User: The site on this DsrE/DsrF-like family protein from Eubacteriales mixes hydrophobic side chains on helices with polar and charged loops. A binder has to cover the first kind of surface while satisfying the second, and the candidate is a 125-residue nanobody.

Target: MELMKVVFHINEIDKWKTVLANTNNFIKDIGKENVKVEIVANGAAVLIFATSDQNKKNIEIDEISRLSTIGVKINLCKNSLIGFDINDTTLPEYTEVVPSAITKLVKLQMEGYAYIKP

Starting nanobody: EVQLVESGGGLVQAGGSLRLFCAASGFTYPIPLTAWLRQAPGKRREWVAYISSSGLAYYADSVRDRFTISRDNAKNTVSLQMNSLKPEDTAIYFCAAVVRVPGDNDDFTEEELHWGQGTQVTVSS

Co-folded model of the target and the binder:
């Protein structure tokens, strides 16, 4: 089976629950061995990481972490982190900081990723 | 013009309480997220708490269980109830809002972060 590749784009903090549910449904439908999934966050969506919260009470953070352990790439826009005064050194180690969300999204689509913005 | 005006700062004894208020004006869109940040002398500005328009609130570990952020969408106000204050909470507190720039809705436009001039909170031992 050829890999099905998708990038989910999120730029609103209230959309994380929807994006994570869509990601889970896609992986469940196709099987984790048959997918490549990336999430690209910019704008206020990056604020989910703004506090140094090690507390597991944040359901969305726990789900993002779990998805990263099964191979989902979590990309955060550097321009957005700067604009929201978020220090890169406080981010979870599973996150990837990319110079620009737009550039990352274009590169993934050129690599055959389907673009979905819920 | 978009304006954020903080009030409620002052001098308080350790263990005391203060309530900060922020009034927002000049916004033509609903504000999707409002926040409090603070900057202590010689320190980097840090996020203290933020709350979305749906009421989801997030807190820095250092203030969890002591501070409560609230928003009133009808009045365009946000407040920060600060209890059990410590000298380490001494800082300038800034109200902030994340807004979408009007008329720029067809690209990956950065949302703008707006903040006020700040209000001083001083906690004496």

How does it meet that surface?

Model: All structures and outcomes here are inferred from computational predictions rather than measured. Numbering runs sequentially along each chain, not by an antibody scheme.

The binder's L33 and Y50 rest against target I13 and L47, while its W47, V98 and L113 gather around target F84. Binder S52 hydrogen-bonds to target D14, binder E111 hydrogen-bonds to the backbone of target A44, and binder R64 forms a salt bridge with target D53.

User: True or false: E110H makes the nanobody a weaker predicted binder.

Model: False, it is predicted to become stronger, and E110H is carried forward. Neither glutamate nor histidine at this CDR3 position keeps a steady contact with the target, but nearby binder L113 gains a backbone-to-backbone hydrogen bond with target G83. The benefit may be indirect, with the loop settling differently once a negative charge is gone.

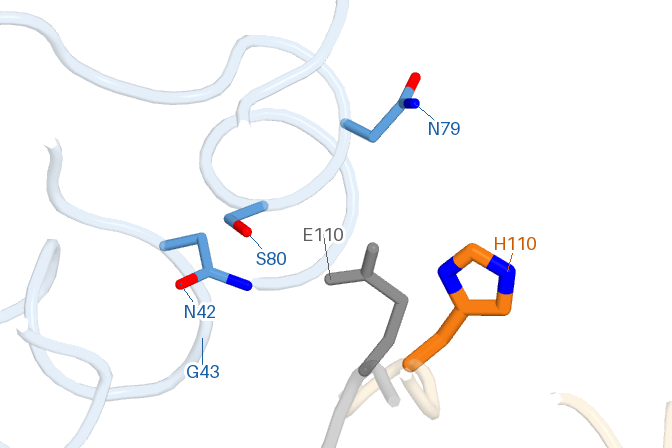
E110H near target N42, G43, N79 and S80, with the old side chain gray, the new one orange and target residues blue. The close-ups each come from a single predicted structure, whose polar contacts are dashed; the discussion ignores those that don't recur across predictions.

User: Relative to the best design so far, would Y59L be expected to raise or lower binding?

Model: Lower it, most likely, so Y59 stays. This CDR2 tyrosine only grazes target T51, and leucine grazes target T51 and N55. Elsewhere, binder Y58 loses its packing against target I13, and the bond from binder L113 to target G83 disappears. The ring may help position its neighbours.

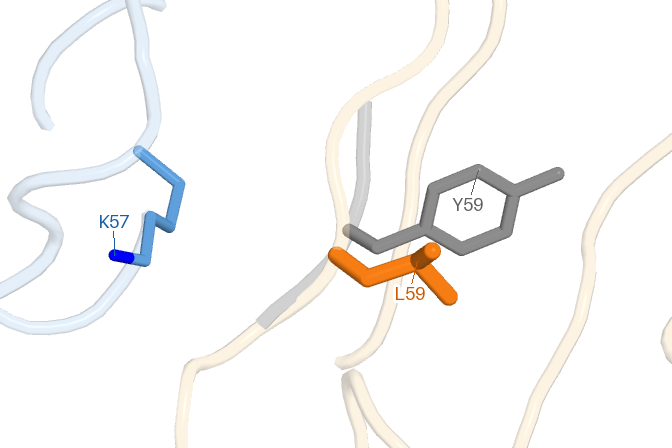
Y59L, shown with target K57.

User: Suppose I say R100D would impair recognition of the target. True?

Model: Not true; recognition is predicted to stay about steady, and R100 is retained. Neither side chain makes a lasting target contact from this CDR3 position, which may be why even a charge reversal matters so little.

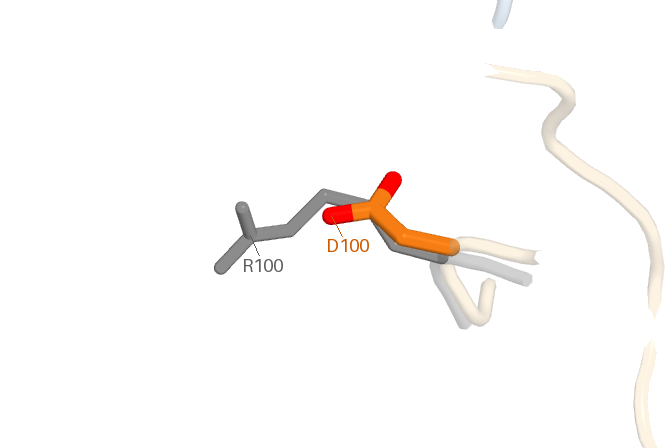
R100D, with no target residue close enough to be drawn.

User: Predict the outcome of E111W on complex formation.

Model: Complex formation is predicted to be disfavoured, so E111 stays. This CDR3 glutamate hydrogen-bonds to the backbone of target A44, whereas the tryptophan variant cannot be placed on the target with confidence. A carboxylate can accept a hydrogen bond from a backbone amide and an indole cannot, which is a plausible cause, though the uncertain structure cannot confirm it.

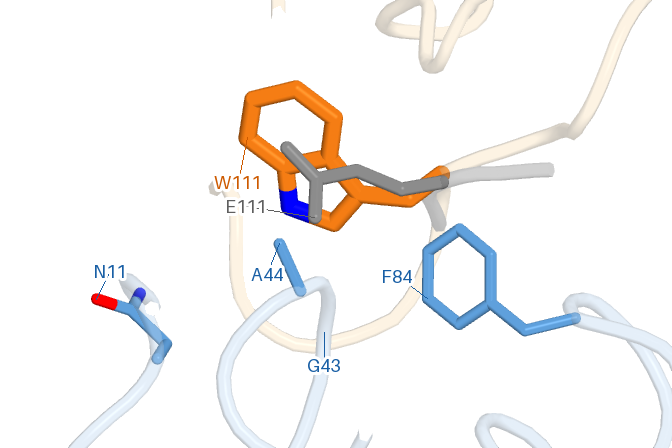
E111W, shown with target N11, G43, A44 and F84.

User: What is the consequence of S53R for target engagement?

Model: Engagement is predicted to be essentially unchanged, and S53 remains. Serine and arginine alike only brush target D14 from CDR2, so the added positive charge yields no salt bridge. The bond from binder L113 to target G83 is lost without evident cost, a warning against explaining too much by that bond.

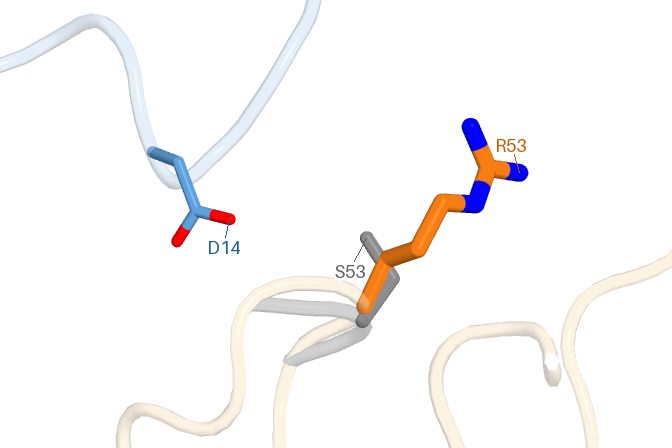
S53R, shown with target D14.

User: Can the L33Y variant out-bind the best design so far?

Model: No, it is predicted to fall short, and L33 stays. In CDR1, leucine lies against target I13 and L47. Tyrosine keeps both contacts, reaches target A44 and hydrogen-bonds to the backbone of target I13 and D14. However, binder S52 loses its hydrogen bond to target D14. The larger side chain may disturb a polar arrangement worth more than the contacts it adds.

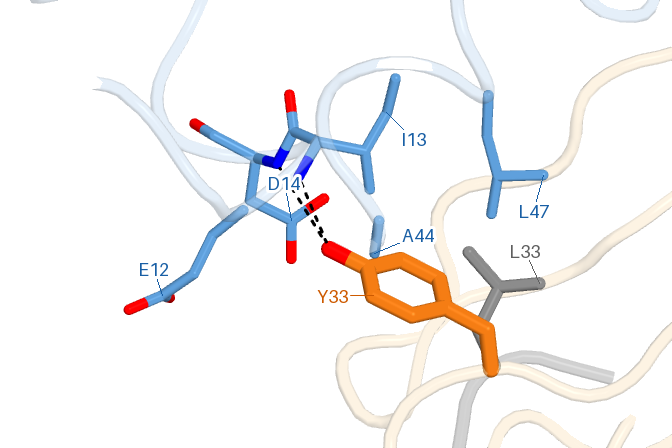
L33Y, shown with target E12, I13, D14, A44 and L47.

User: True or false: V98I weakens predicted binding.

Model: True, modelled binding becomes weaker, so V98 is kept. Both side chains pack against target F84 from CDR3, but with isoleucine the bond from binder L113 to target G83 is absent. Since that loss is harmless in the S53R round, crowding by the extra methyl group may also be involved.

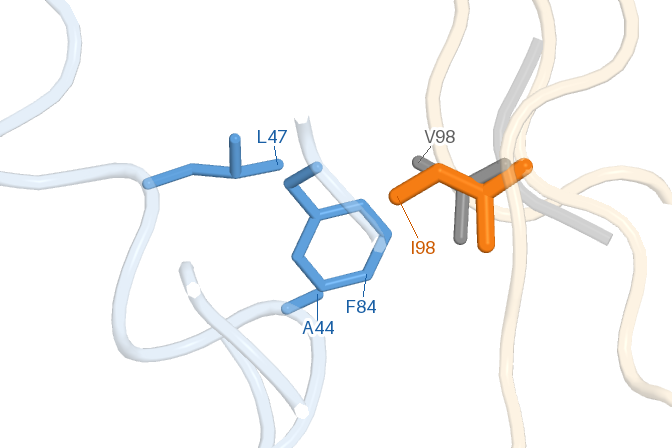
V98I, shown with target A44, L47 and F84.

User: Would E112N be expected to raise or lower binding?

Model: Lower it, according to the prediction, so the substitution is dropped. This CDR3 glutamate lightly touches target G83 and F84, while asparagine holds no steady contact, and binder L113 again loses its bond to target G83. The loop may sit less well, but these small changes do not fully explain the result.

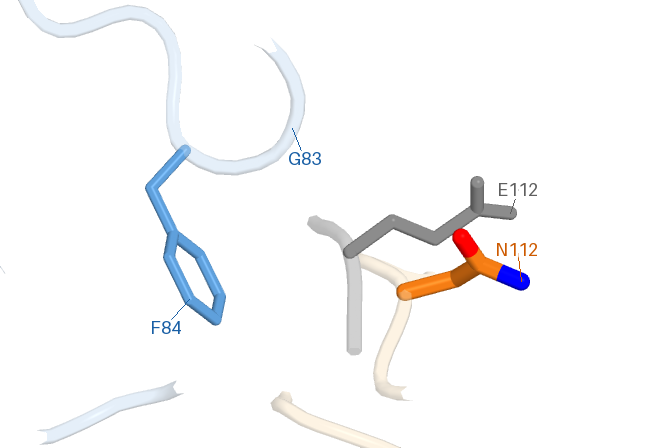
E112N, shown with target G83 and F84.

User: S52Y would impair recognition of the target. True?

Model: True, recognition is predicted to be impaired, and S52 stays. The small CDR2 serine hydrogen-bonds to target D14, while the tyrosine variant has no reliably modelled binding position. Tyrosine also carries a hydroxyl, but at the far end of a rigid ring, probably too far out to serve the same aspartate.

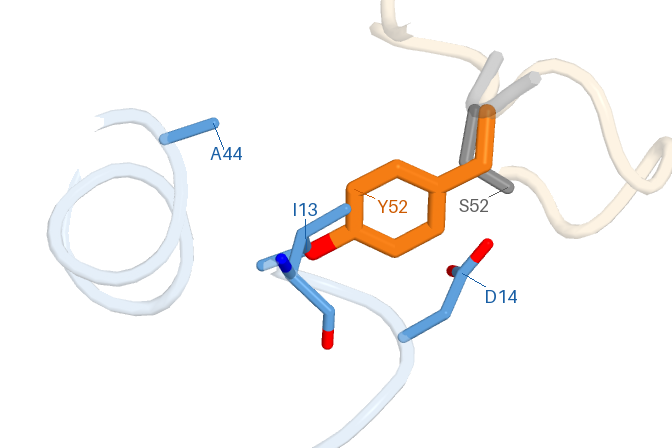
S52Y laid onto the earlier design's pose, shown with target I13, D14 and A44.

User: Predict how Y58G affects complex formation.

Model: Complex formation is predicted to be favoured, and Y58G joins E110H in the best design so far. The CDR2 tyrosine packs against target I13, whereas glycine only skims target T51 and N55. The nanobody shifts, so that its L56 takes over target I13 and its D61 meets target Q54. Two hydrogen bonds go, from binder Y50 to the backbone of target L47 and from binder L113 to target G83. Removing the ring, or freeing the backbone, may let CDR2 find a better seat.

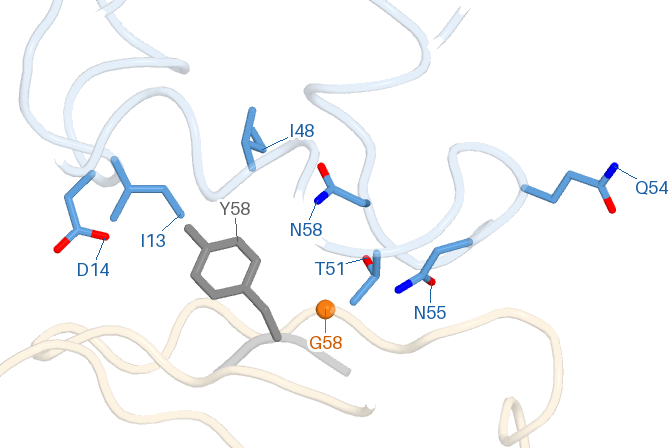
Y58G, shown with target I13, D14, I48, T51, Q54, N55 and N58.

User: What does L56F do to target engagement?

Model: Weaker engagement is expected, so L56 stays. Phenylalanine keeps this CDR2 leucine's contact with target I13 and extends to target E60, while binder D61 loses its packing against target Q54. A nonpolar ring is an indifferent partner for a carboxylate, and its bulk may nudge the loop out of place.

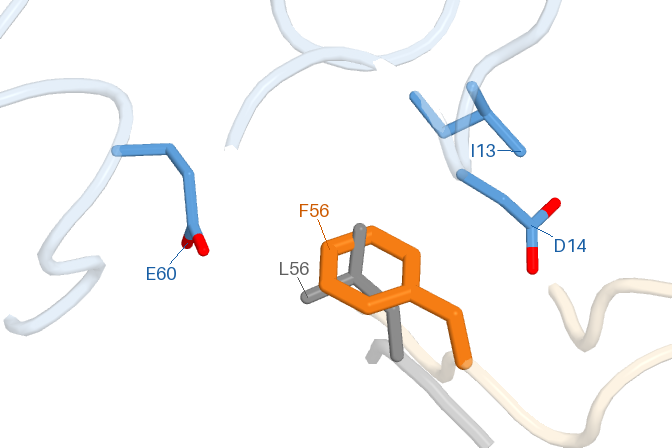
L56F, shown with target I13, D14 and E60.

User: Can the E112V variant out-bind the best design so far?

Model: Yes, it is predicted to, and E112V is carried forward. Valine gives up the glutamate's faint contacts with target G83 and F84, and elsewhere the salt bridge between binder R64 and target D53, seen in the starting design, reappears. Charge removal alone is an unlikely explanation, because asparagine also removes it and fares worse. Valine's branched shape may steady an extended CDR3 backbone, although the two rounds also differ in whether Y58G is present.

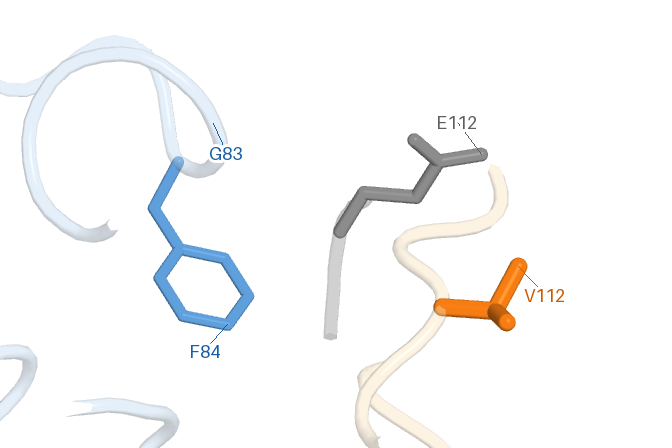
E112V, shown with target G83 and F84.

User: True or false: R100K makes the nanobody a weaker predicted binder.

Model: False, computed binding becomes stronger, and R100K is kept. Lysine, like arginine, has no persistent target contact from this CDR3 position, though the backbone of binder D61 gains a hydrogen bond to target S52. Aspartate here changes little in an earlier design, so charge offers no simple account, and the local contacts leave the gain unexplained.

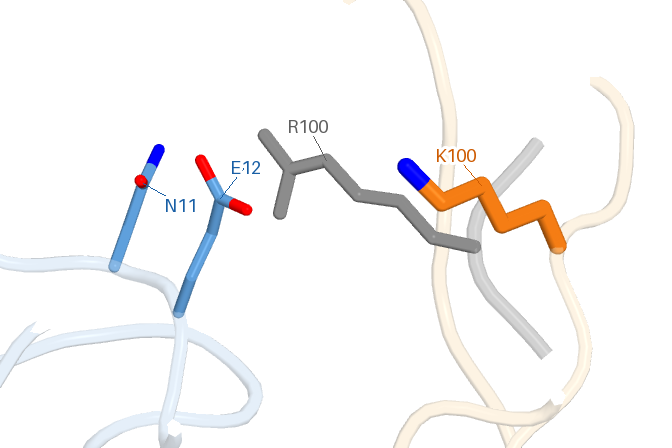
R100K, shown with target N11 and E12.

User: Would P32Y be expected to raise or lower binding?

Model: It is expected to lower it, so P32 stays. The CDR1 proline sits at the edge of contact with target I13 and D14. Tyrosine packs against target I13 and A44 and hydrogen-bonds to the backbone of the former, and binder Y50 and E111 gain packing too. Yet binder S53 and S54 lose hydrogen bonds to target D14, and S54 no longer packs against it. As with L33Y, added packing seems a poor trade for bonds to that aspartate, and losing proline's rigidity may also count.

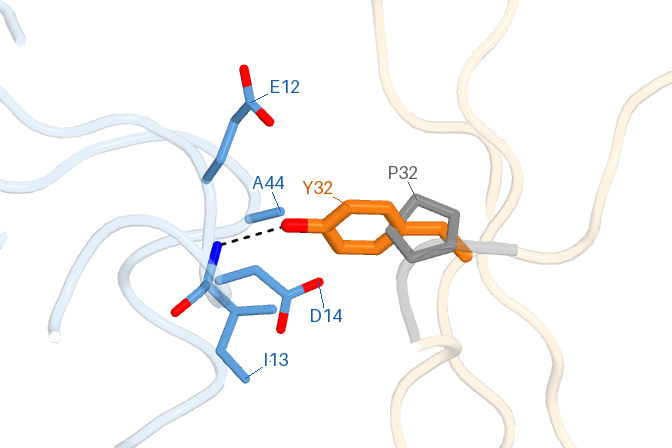
P32Y, shown with target E12, I13, D14 and A44.

User: Made in the present best design, E111W would impair recognition. True?

Model: True, recognition is predicted to be severely impaired, and E111 is retained. The glutamate's hydrogen bond to the backbone of target A44 vanishes, and tryptophan offers only a glancing contact with target F84. Binder Y50 gains packing against target I13, while binder D61 loses it against target D53. Both rounds with this substitution suggest that this CDR3 position suits a hydrogen-bond acceptor better than a large ring.

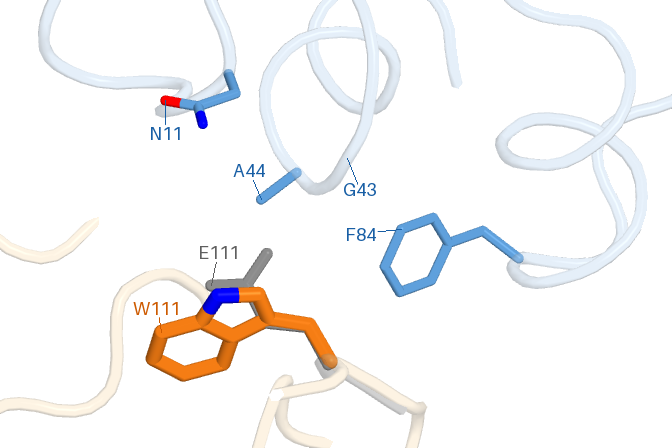
E111W, shown with target N11, G43, A44 and F84.

User: Which design ranks highest overall?

Model: The one carrying Y58G, R100K, E110H and E112V. Its predicted binding is far better than that of the starting design, and its interface is modelled with moderate confidence.

Final nanobody: EVQLVESGGGLVQAGGSLRLFCAASGFTYPIPLTAWLRQAPGKRREWVAYISSSGLAGYADSVRDRFTISRDNAKNTVSLQMNSLKPEDTAIYFCAAVVKVPGDNDDFTHEVLHWGQGTQVTVSS

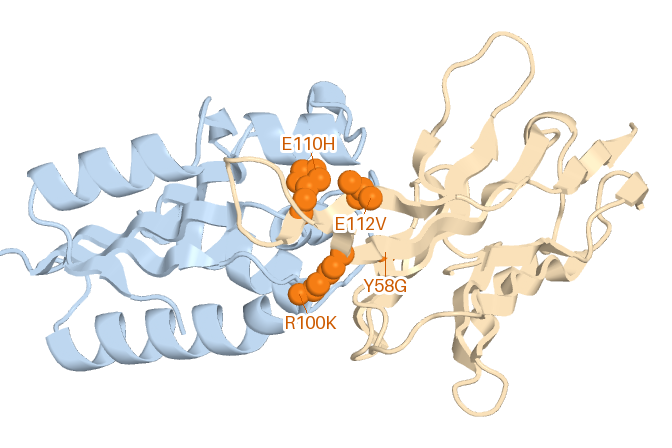
The whole final complex, with the target pale blue, the binder pale orange and side chains that differ from the start as orange spheres.

User: What does this target want from a binder?

Model: The predictions favour hydrophobic cover for its helices: binder L33 and W47 on target L47, binder Y50 and L56 on target I48, L56 also on target I13, and binder L113 on target F84. They favour small hydroxyl side chains at binder positions 52 to 54, all bonded to target D14 in the final model, and glutamate at 111 for the backbone of target A44. Binder Y59, D61 and R64 line the target loop from T51 to K56. For positions never substituted, such as binder W47, Y50 and L113, the evidence is modelled contact alone.

Around that core, the predictions prefer glycine at binder position 58, lysine at 100, histidine at 110 and valine at 112, though none makes a firm contact itself. They disfavour leucine at 59, asparagine at 112 and extra bulk at 32, 33, 52, 56, 98 and especially 111. Above all, they argue against giving up hydrogen bonds to target D14 or A44 for a larger side chain.